# Tuning an antibody against a rubredoxin-like protein

Our target was a rubredoxin-like domain-containing protein from Lachnospiraceae: MTGNEVLIKTPEEAIETIKSNMPTSGYQMLRESLDMAITALEEIPQYWAIGTVEECREAAENQIPKTPDYEGDGYADGHMVYDTWICPNCGEYYEVDHDDYRYCPNCGQALDHVI

We began with this antibody Fv, numbered sequentially along each chain: VH: QVQLTESGPGLVAPSQSLSITCTVSGFSLTRLSVHWVRQPPGKGLEWLVVITRKGSEYYNSALKSRLSISKDNSKSQVFLKMNSLQTDDTAMYYCARSRTMNYWGQGTTLTVSS VL: DIELTQSPATLSVTPGDSVSLSCRASQSVDIFLHWYQQKSHESPRLLIKYAKVLESGIPSRFSGSGSGTDFTLSINSVETEDFGMYFCQQNYNLPLTFGGGTKLEIK

Predicted structure:
């Protein structure tokens, strides 16, 4: 059977194949390129444990603080009373003075409370 | 997506009453307040009233004797009634969501004329 | 009632100019001052909340500053779509009140 039956499926399998076929002498640029590839393949499982590129981007964007929206059910002496804040990213509702999170527990958005 | 839509009679005679409805979607009236604001042709904005998420009502004192607000949370509707209409009540009437009025309806025109 | 005085009443500019619009409150409203844009035959649109917080979806050329009684809306490099009316609004005290507006028009 030909190459269609055997596929490299993991970084470890790719590393082993590269090492088994590494030139023992000469070919300096090729050897250096393959060493770079092995290093990258050794690192990939660590990145996969953290998340995809998109998951990491979303997490980084959530670190940029946003100001909540605020609501309340009344006025005291004509002044607005606030009892609810709302995550500006996911819209989840929280209680002022009880749920004073620096990050939204529903979506992870960092918060800059102005009230 | 958040949407507010006003509906009303368009043309009303002096001394009669206005009833207009704000129909909302994309949020719950149990969570956010809704305001009524009017704008006479070519003029500025005048706040009329708010109904809060729990149903408390706060009126512009200049108009309080003629206004009432109510809502039906299950139908996602807010209702404004204004009595004893006069020609200077002619305006565009808007509903707007939340304490910052971050979403507005397109408005409904009321003309008070004989 | 808290009166909001906007100046100038009309501001004539060329696209690309940078402008500042003023709103002065008759008494302190702390940070509870918000800015709206209204184009001809349209509903108002929230631009800036709590004096200086840019609303989602609003271009970064808009910014707000001030607290207490003196507030400024700034537009860096006005674009043709920015022409229209601008209103400030306070929700610190009942009744909620709006400024008289500033008309931004093409020179």
């Amino acid at each position: 059977m030909t190459g269609n039956e055997v596929l490299i499926k993991t970084p470890e399998e790719a590393i082993e194949t590269i090492k088994s076929n590494m030139p023992t002498s000469g070919y300096q640029m090729l050897r250096e390129s393959l060493d770079m590839a092995i290093t990258a393949l050794e690192e990939i499982p660590q990145y996969w444990a953290i998340g995809t590129v998109e998951e990491c981007r979303e997490a980084a964007e959530n670190q940029i603080p946003k100001t909540p929206d605020y609501e309340g059910d009344g006025y005291a002496d004509g002044h607005m009373v606030y009892d609810t804040w709302i995550c500006p990213n996911c819209g989840e509702y929280y209680e002022v003075d009880h749920d004073d999170y620096r990050y939204c527990p529903n979506c992870g958005q960092a918060l800059d409370h102005v009230i | 997506q958040v949407q507010l839509t006003e509906s009303g009679p368009g043309l009303v005679a002096p001394s009669q009453s206005l009833s207009i409805t704000c129909t909302v979607s994309g949020f719950s009236l149990t969570r956010l307040s809704v305001h009524w604001v009017r704008q006479p042709p070519g003029k500025g904005l005048e706040w009329l009233v708010v109904i809060t998420r729990k149903g408390s009502e706060y009126y512009n004192s200049a108009l309080k004797s003629r206004l009432s607000i109510s809502k039906d949370n299950s139908k996602s509707q807010v209702f404004l009634k204004m009595n004893s209409l006069q020609t200077d009540d002619t305006a565009m009437y808007y509903c707007a969501r939340s304490r910052t009025m971050n979403y507005w309806g397109q408005g409904t025109t009321l003309t008070v004329s004989s | 009632d808290i009166e909001l005085t906007q100046s100038p009443a009309t501001l004539s500019v060329t696209p690309g100019d940078s402008v500042s619009l003023s709103c002065r409150a008759s008494q302190s409203v702390d940070i509870f001052l918000h800015w709206y844009q209204q184009k001809s035959h349209e509903s108002p649109r929230l631009l800036i909340k709590y004096a200086k917080v840019l609303e989602s979806g609003i271009p970064s050329r808009f910014s707000g500053s001030g607290s207490g009684t003196d507030f400024t809306l700034s537009i860096n490099s006005v674009e043709t779509e920015d022409f229209g009316m601008y209103f400030c609004q306070q929700n610190y005290n009942l009744p909620l009140t709006f400024g008289g507006g500033t008309k931004l028009e093409i020179k």

Every structure here was modeled, so take each effect on binding as a prediction rather than a measurement.

## Mutant 1

Heavy-chain N102->G + light-chain Y50->R ranked lower than the start, which remained our working design. Light-chain Y50 had rested against target T67, Y70 and V114, while heavy-chain N102 only grazed target D69. Losing the ring may have mattered, but the mutant could not be placed reliably.

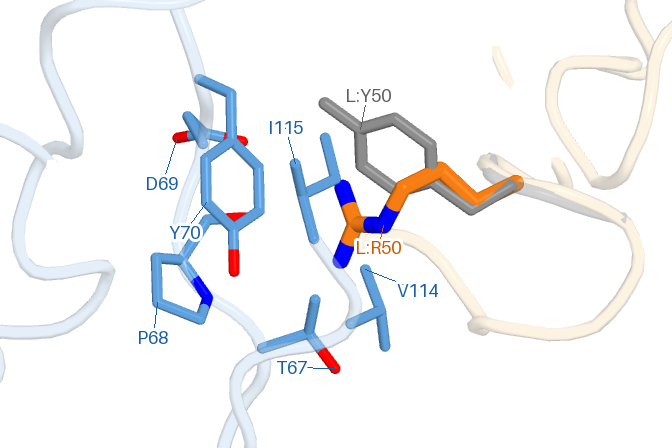
Light-chain Y50->R is overlaid on the earlier pose near target T67, Y70 and V114, with the old side chain gray, the new orange and the target blue. Dashes in these pictures mark polar contacts in a single prediction; the text goes by what most predictions agree on, which may be fewer bonds.

## Mutant 2

Heavy-chain N102->G + light-chain F32->Y was predicted to be neutral. The tyrosine kept phenylalanine's contacts with target Y82 and I115. The glycine seemed tolerable here, casting suspicion on light-chain Y50->R in the previous mutant.

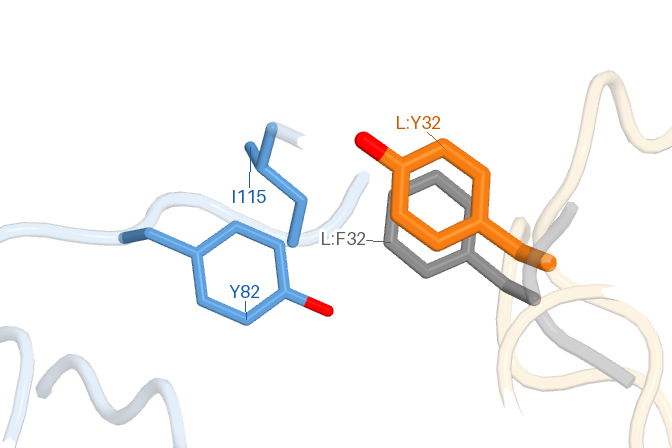
Light-chain F32->Y is shown with target Y82 and I115.

## Mutant 3

Heavy-chain Y58->T + light-chain L94->M came out about level. Threonine gave up most of the packing against target G74 and Y75, while methionine still reached Y75 but lost a backbone hydrogen bond to target G78.

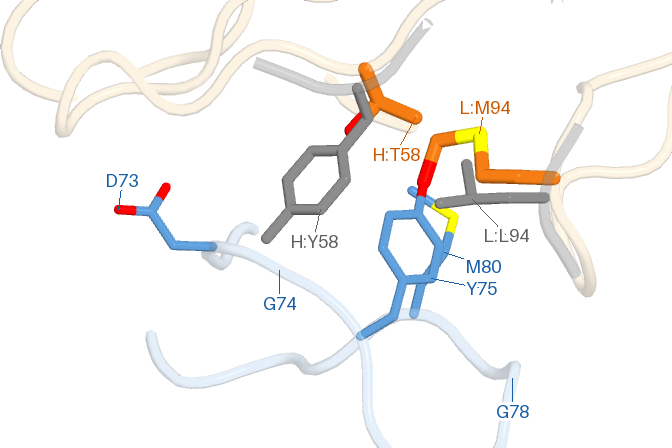
Light-chain L94->M + heavy-chain Y58->T appear beside target G74, Y75 and G78.

## Mutant 4

With heavy-chain K54->R + light-chain L94->V, predicted binding hardly changed. Arginine added a salt bridge to target D73, and valine traded target Y75 and G78 for M80. An extra charge pair, then, did not guarantee progress.

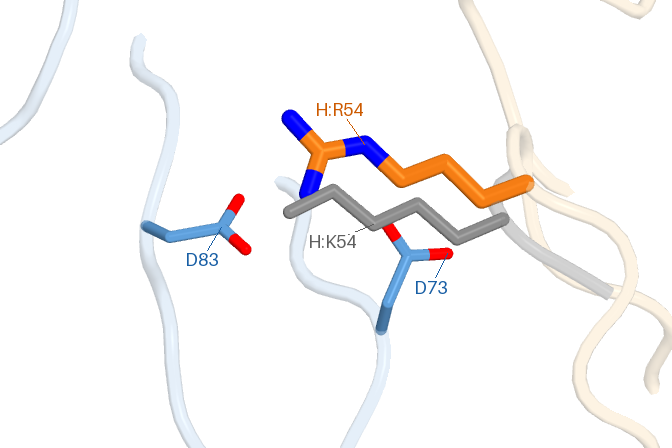
Heavy-chain K54->R is drawn with target D73 and D83.

## Mutant 5

Heavy-chain G55->A + light-chain Y92->F ranked about the same. Alanine, like glycine, merely brushed target D73. Phenylalanine still lay against target H79 and kept the backbone hydrogen bond to target M80, so the hydroxyl looked dispensable.

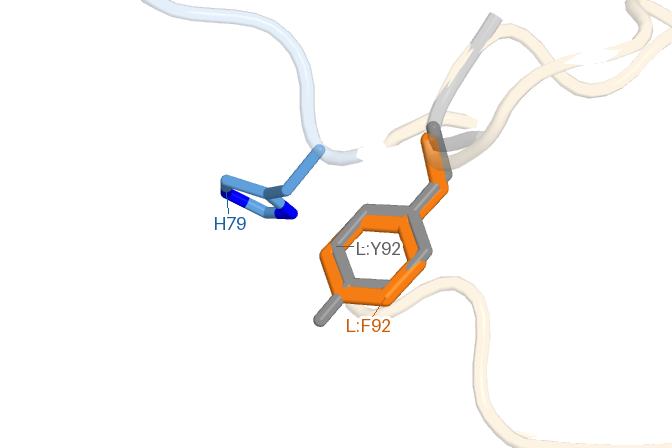
Light-chain Y92->F appears next to target H79.

## Mutant 6

The prediction for heavy-chain S56->E + light-chain L94->S was neutral. Glutamate replaced a hydrogen bond to target D73 with a nearby like charge, but bonded to the backbone of target G74. Serine kept target Y75 and lost G78. A new salt bridge from heavy-chain R53 to target D73 may have helped compensate.

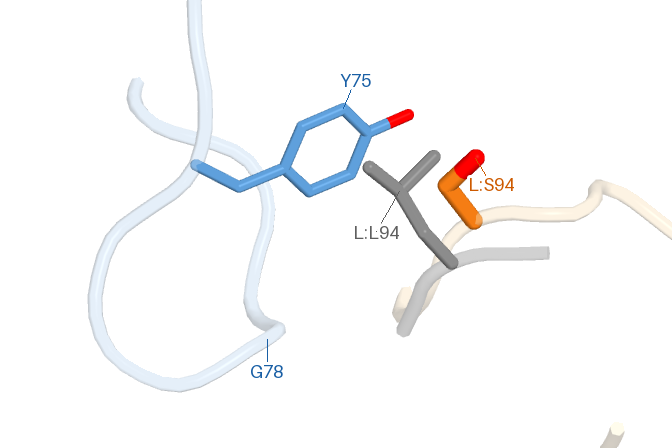
Light-chain L94->S is shown near target Y75 and G78.

## Mutant 7

Heavy-chain S98->R + light-chain V53->H came out behind in the prediction. The serine had skimmed target E71, and the valine had leaned on target T67. Both replacements were bulkier, but without a trustworthy model of the complex, the cause stayed open.

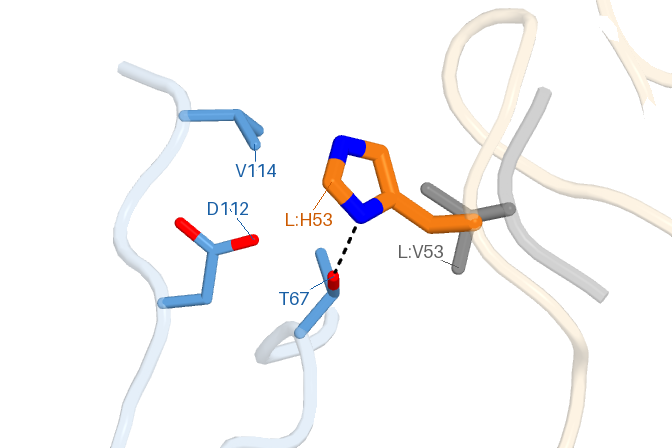
Light-chain V53->H is drawn with target T67, D112 and V114.

## Mutant 8

Heavy-chain S33->T + heavy-chain S56->G left the ranking essentially unchanged. The serines' hydrogen bonds to target E71 and D73 disappeared. Meanwhile, heavy-chain R99 gained a salt bridge to target E71, perhaps offsetting the loss.

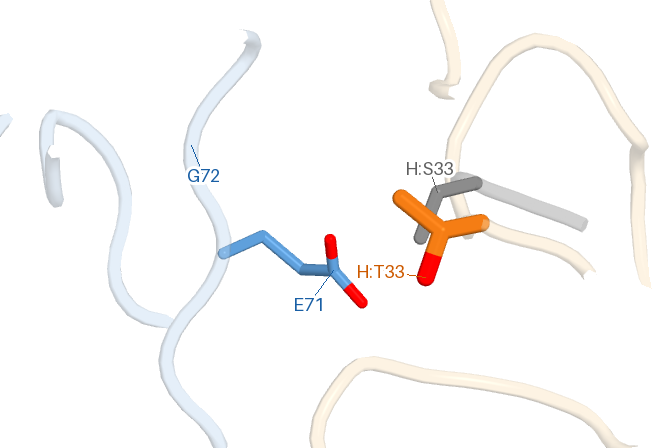
Heavy-chain S33->T appears beside target E71 and G72.

## Mutant 9

Heavy-chain L32->S + light-chain L96->Q was predicted to be neutral. The smaller serine loosened contact with target E71, and glutamine stayed at the fringe near target Y75 and M80. Neither leucine seemed essential.

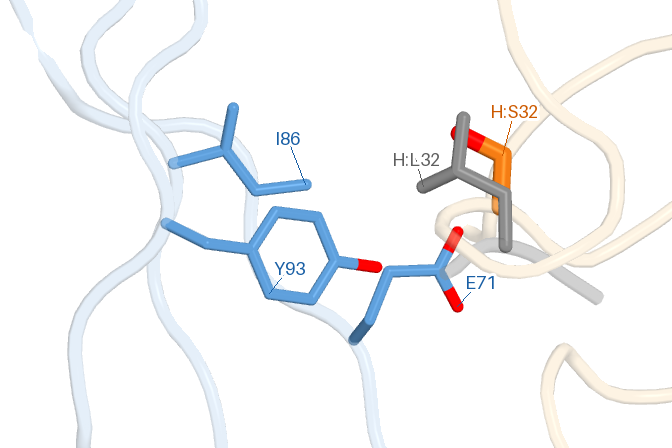
Heavy-chain L32->S is shown with target E71, I86 and Y93.

## Mutant 10

Heavy-chain T52->H + light-chain N91->I ranked alongside the working design, still our starting antibody. Histidine hydrogen-bonded to the target backbone at G72 and D73. However, heavy-chain K54 let go of target D73, and isoleucine lost asparagine's contact with target M80, so gains and losses may have canceled.

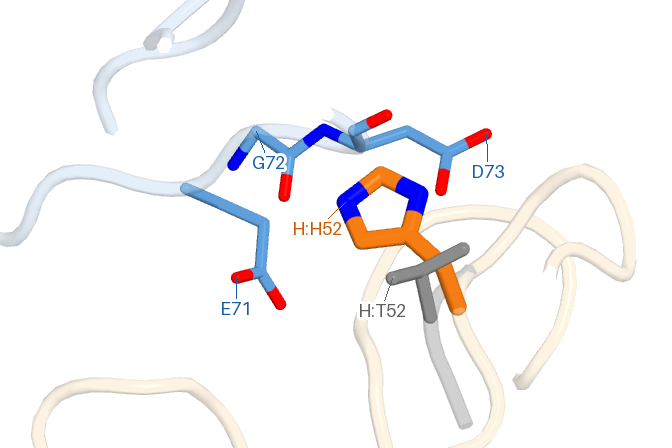
Heavy-chain T52->H is drawn beside target E71, G72 and D73.

## Mutant 11

Heavy-chain S98->Q + heavy-chain R99->F ranked far higher and became the working design. Both swaps lay in CDR-H3. Glutamine settled against target E71, which serine had scarcely reached. Phenylalanine gave up arginine's hydrogen bonds to the target backbone at G72, G74 and V81, yet kept the main-chain bond to target E71 and the packing against M80 and Y82.

Elsewhere, new hydrogen bonds joined light-chain Y50 to the backbone of target Y70, and light-chain N91 to target Y82. A ring plausibly suited that methionine and tyrosine surface better than a flexible, charged side chain, although neither swap was tested alone.

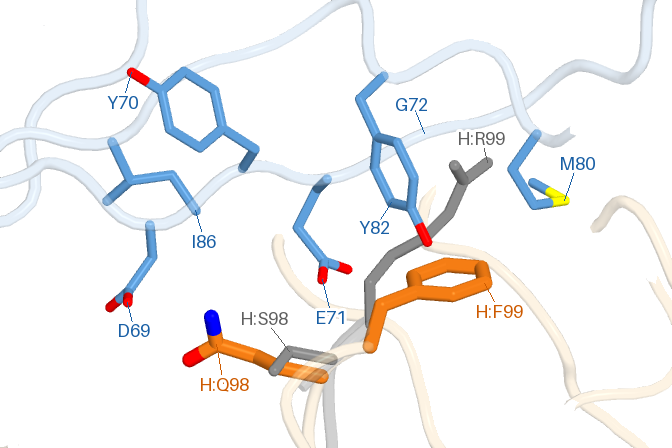
Heavy-chain R99->F + heavy-chain S98->Q appear with target E71, M80 and Y82.

## Mutant 12

For light-chain F32->S + light-chain L94->G, predicted binding was weaker than for the new working design. Serine no longer reached target Y82 and I115, glycine shed the packing against target Y75 and M80, and heavy-chain F99 slipped off target Y82. Shrinking both side chains probably uncovered too much hydrophobic surface.

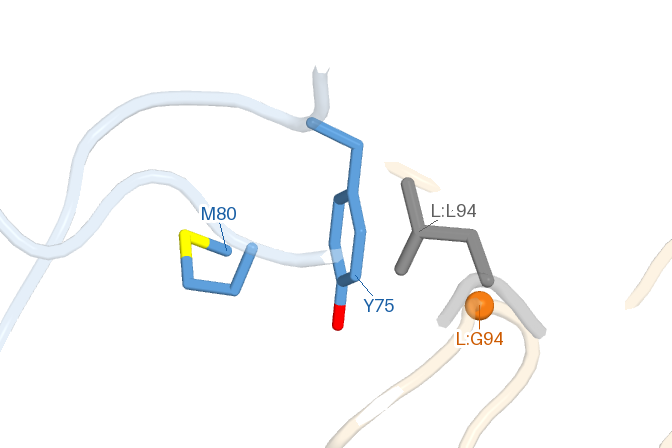
Light-chain L94->G is shown near target Y75 and M80.

## Mutant 13

Heavy-chain Y58->M + light-chain Y92->N came out ahead in the prediction and was carried forward. In CDR-H2, the tyrosine had by now rested only against target M80, whereas methionine also reached target D73 and G74. In CDR-L3, asparagine lost target H79 but preserved the backbone bond to M80. Methionine's flexibility may have improved the fit, though the credit belonged to the pair.

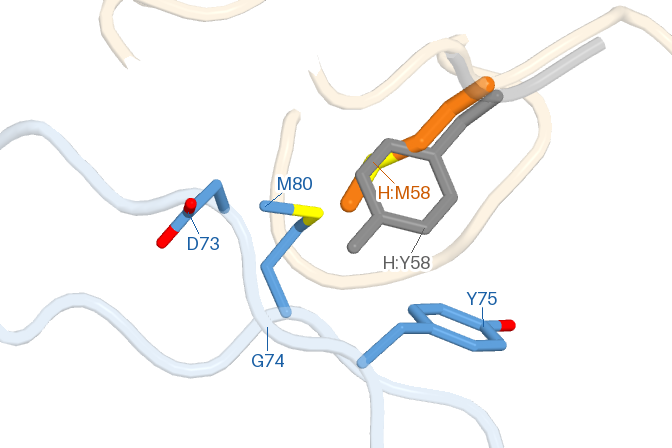
Heavy-chain Y58->M is drawn with target D73, G74 and M80.

## Mutant 14

Heavy-chain T52->Y + heavy-chain K54->H was predicted to destabilize the complex greatly, and was dropped. Tyrosine lay against target G72 and D73, but histidine lost lysine's contact with D73. Target E71 also lost its backbone bond from heavy-chain S33 and its packing with heavy-chain Q98, suggesting a disturbance that spread beyond CDR-H2.

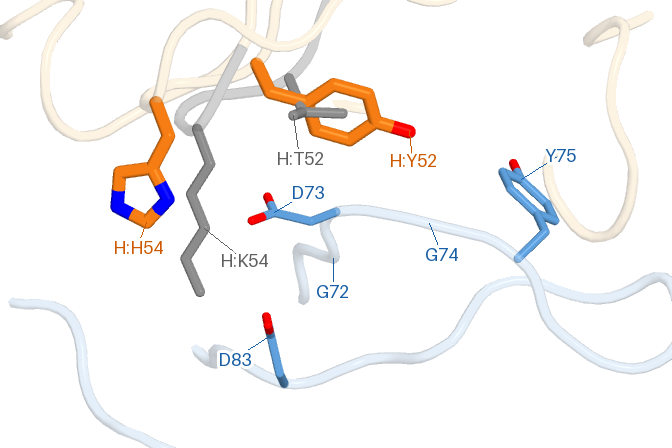
Heavy-chain T52->Y + heavy-chain K54->H appear near target G72, D73 and G74.

## Mutant 15

Heavy-chain T52->S + light-chain Y50->F ranked far lower than the working design. Serine stayed against target D73 and added a hydrogen bond. Phenylalanine kept target Y70 and V114 and picked up I115, but lost T67 and the bond to Y70's backbone. The missing hydroxyl was a reasonable suspect, although heavy-chain Q98 also left target E71, and either swap could have contributed.

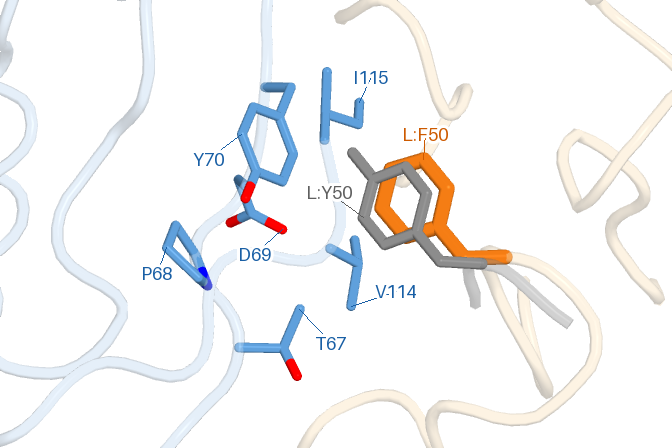
Light-chain Y50->F is shown with target T67, Y70, V114 and I115.

## Mutant 16

Heavy-chain S33->K + heavy-chain M58->R was predicted to be strongly deleterious, so the working design stood. Lysine replaced serine's hydrogen bonds to target E71 with a salt bridge, while arginine surrendered methionine's close fit against target D73, G74 and M80. Heavy-chain R31, R53 and Q98 lost hydrogen bonds too. Even on this acidic surface, added positive charge apparently could not make up for poorer fit.

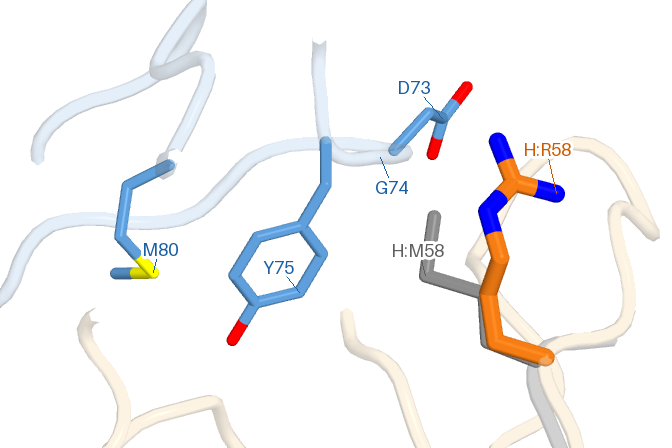
Heavy-chain M58->R is drawn beside target D73, G74, Y75 and M80.

## What the predictions favored

That left mutant 13 as our best design, carrying heavy-chain Y58->M + S98->Q + R99->F together with light-chain Y92->N. It ranked far higher than the start, with moderate confidence in its modeled interface.

Its sequence was: VH: QVQLTESGPGLVAPSQSLSITCTVSGFSLTRLSVHWVRQPPGKGLEWLVVITRKGSEMYNSALKSRLSISKDNSKSQVFLKMNSLQTDDTAMYYCARQFTMNYWGQGTTLTVSS VL: DIELTQSPATLSVTPGDSVSLSCRASQSVDIFLHWYQQKSHESPRLLIKYAKVLESGIPSRFSGSGSGTDFTLSINSVETEDFGMYFCQQNNNLPLTFGGGTKLEIK

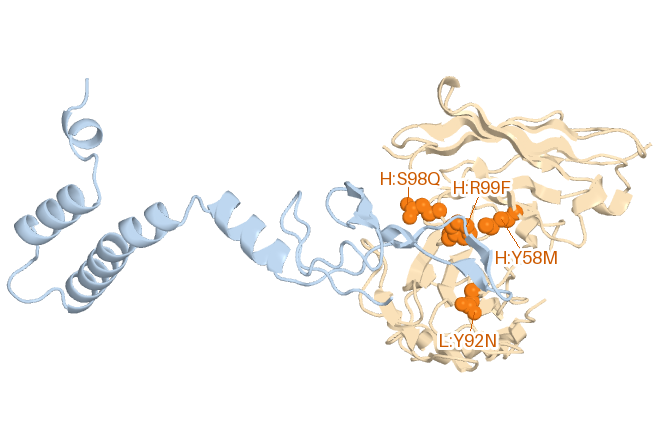
The whole final complex shows the target in pale blue, the binder in pale orange and the side chains changed from the start as orange spheres.

So what did this target want? Over target Y75, M80, Y82 and I115, the predictions favored hydrophobic cover: aromatic rings at heavy-chain 99 and light-chain 32, methionine at heavy-chain 58, and probably something larger than glycine at light-chain 94. They also seemed to prefer tyrosine at light-chain 50, offering both a ring and a hydroxyl to target Y70. Light-chain 92 bonded through its backbone and accepted quite different side chains.

Along target D69, E71 and D73, they favored uncharged polar residues: a small one at heavy-chain 33, threonine at heavy-chain 52 and glutamine at heavy-chain 98. That glutamine lost contact with target D69 or E71 in each of the steepest drops.

The predictions argued against stripping away hydrophobic cover or sacrificing close fit for salt bridges. Because the swaps always came in pairs, each preference at a single position remained an inference.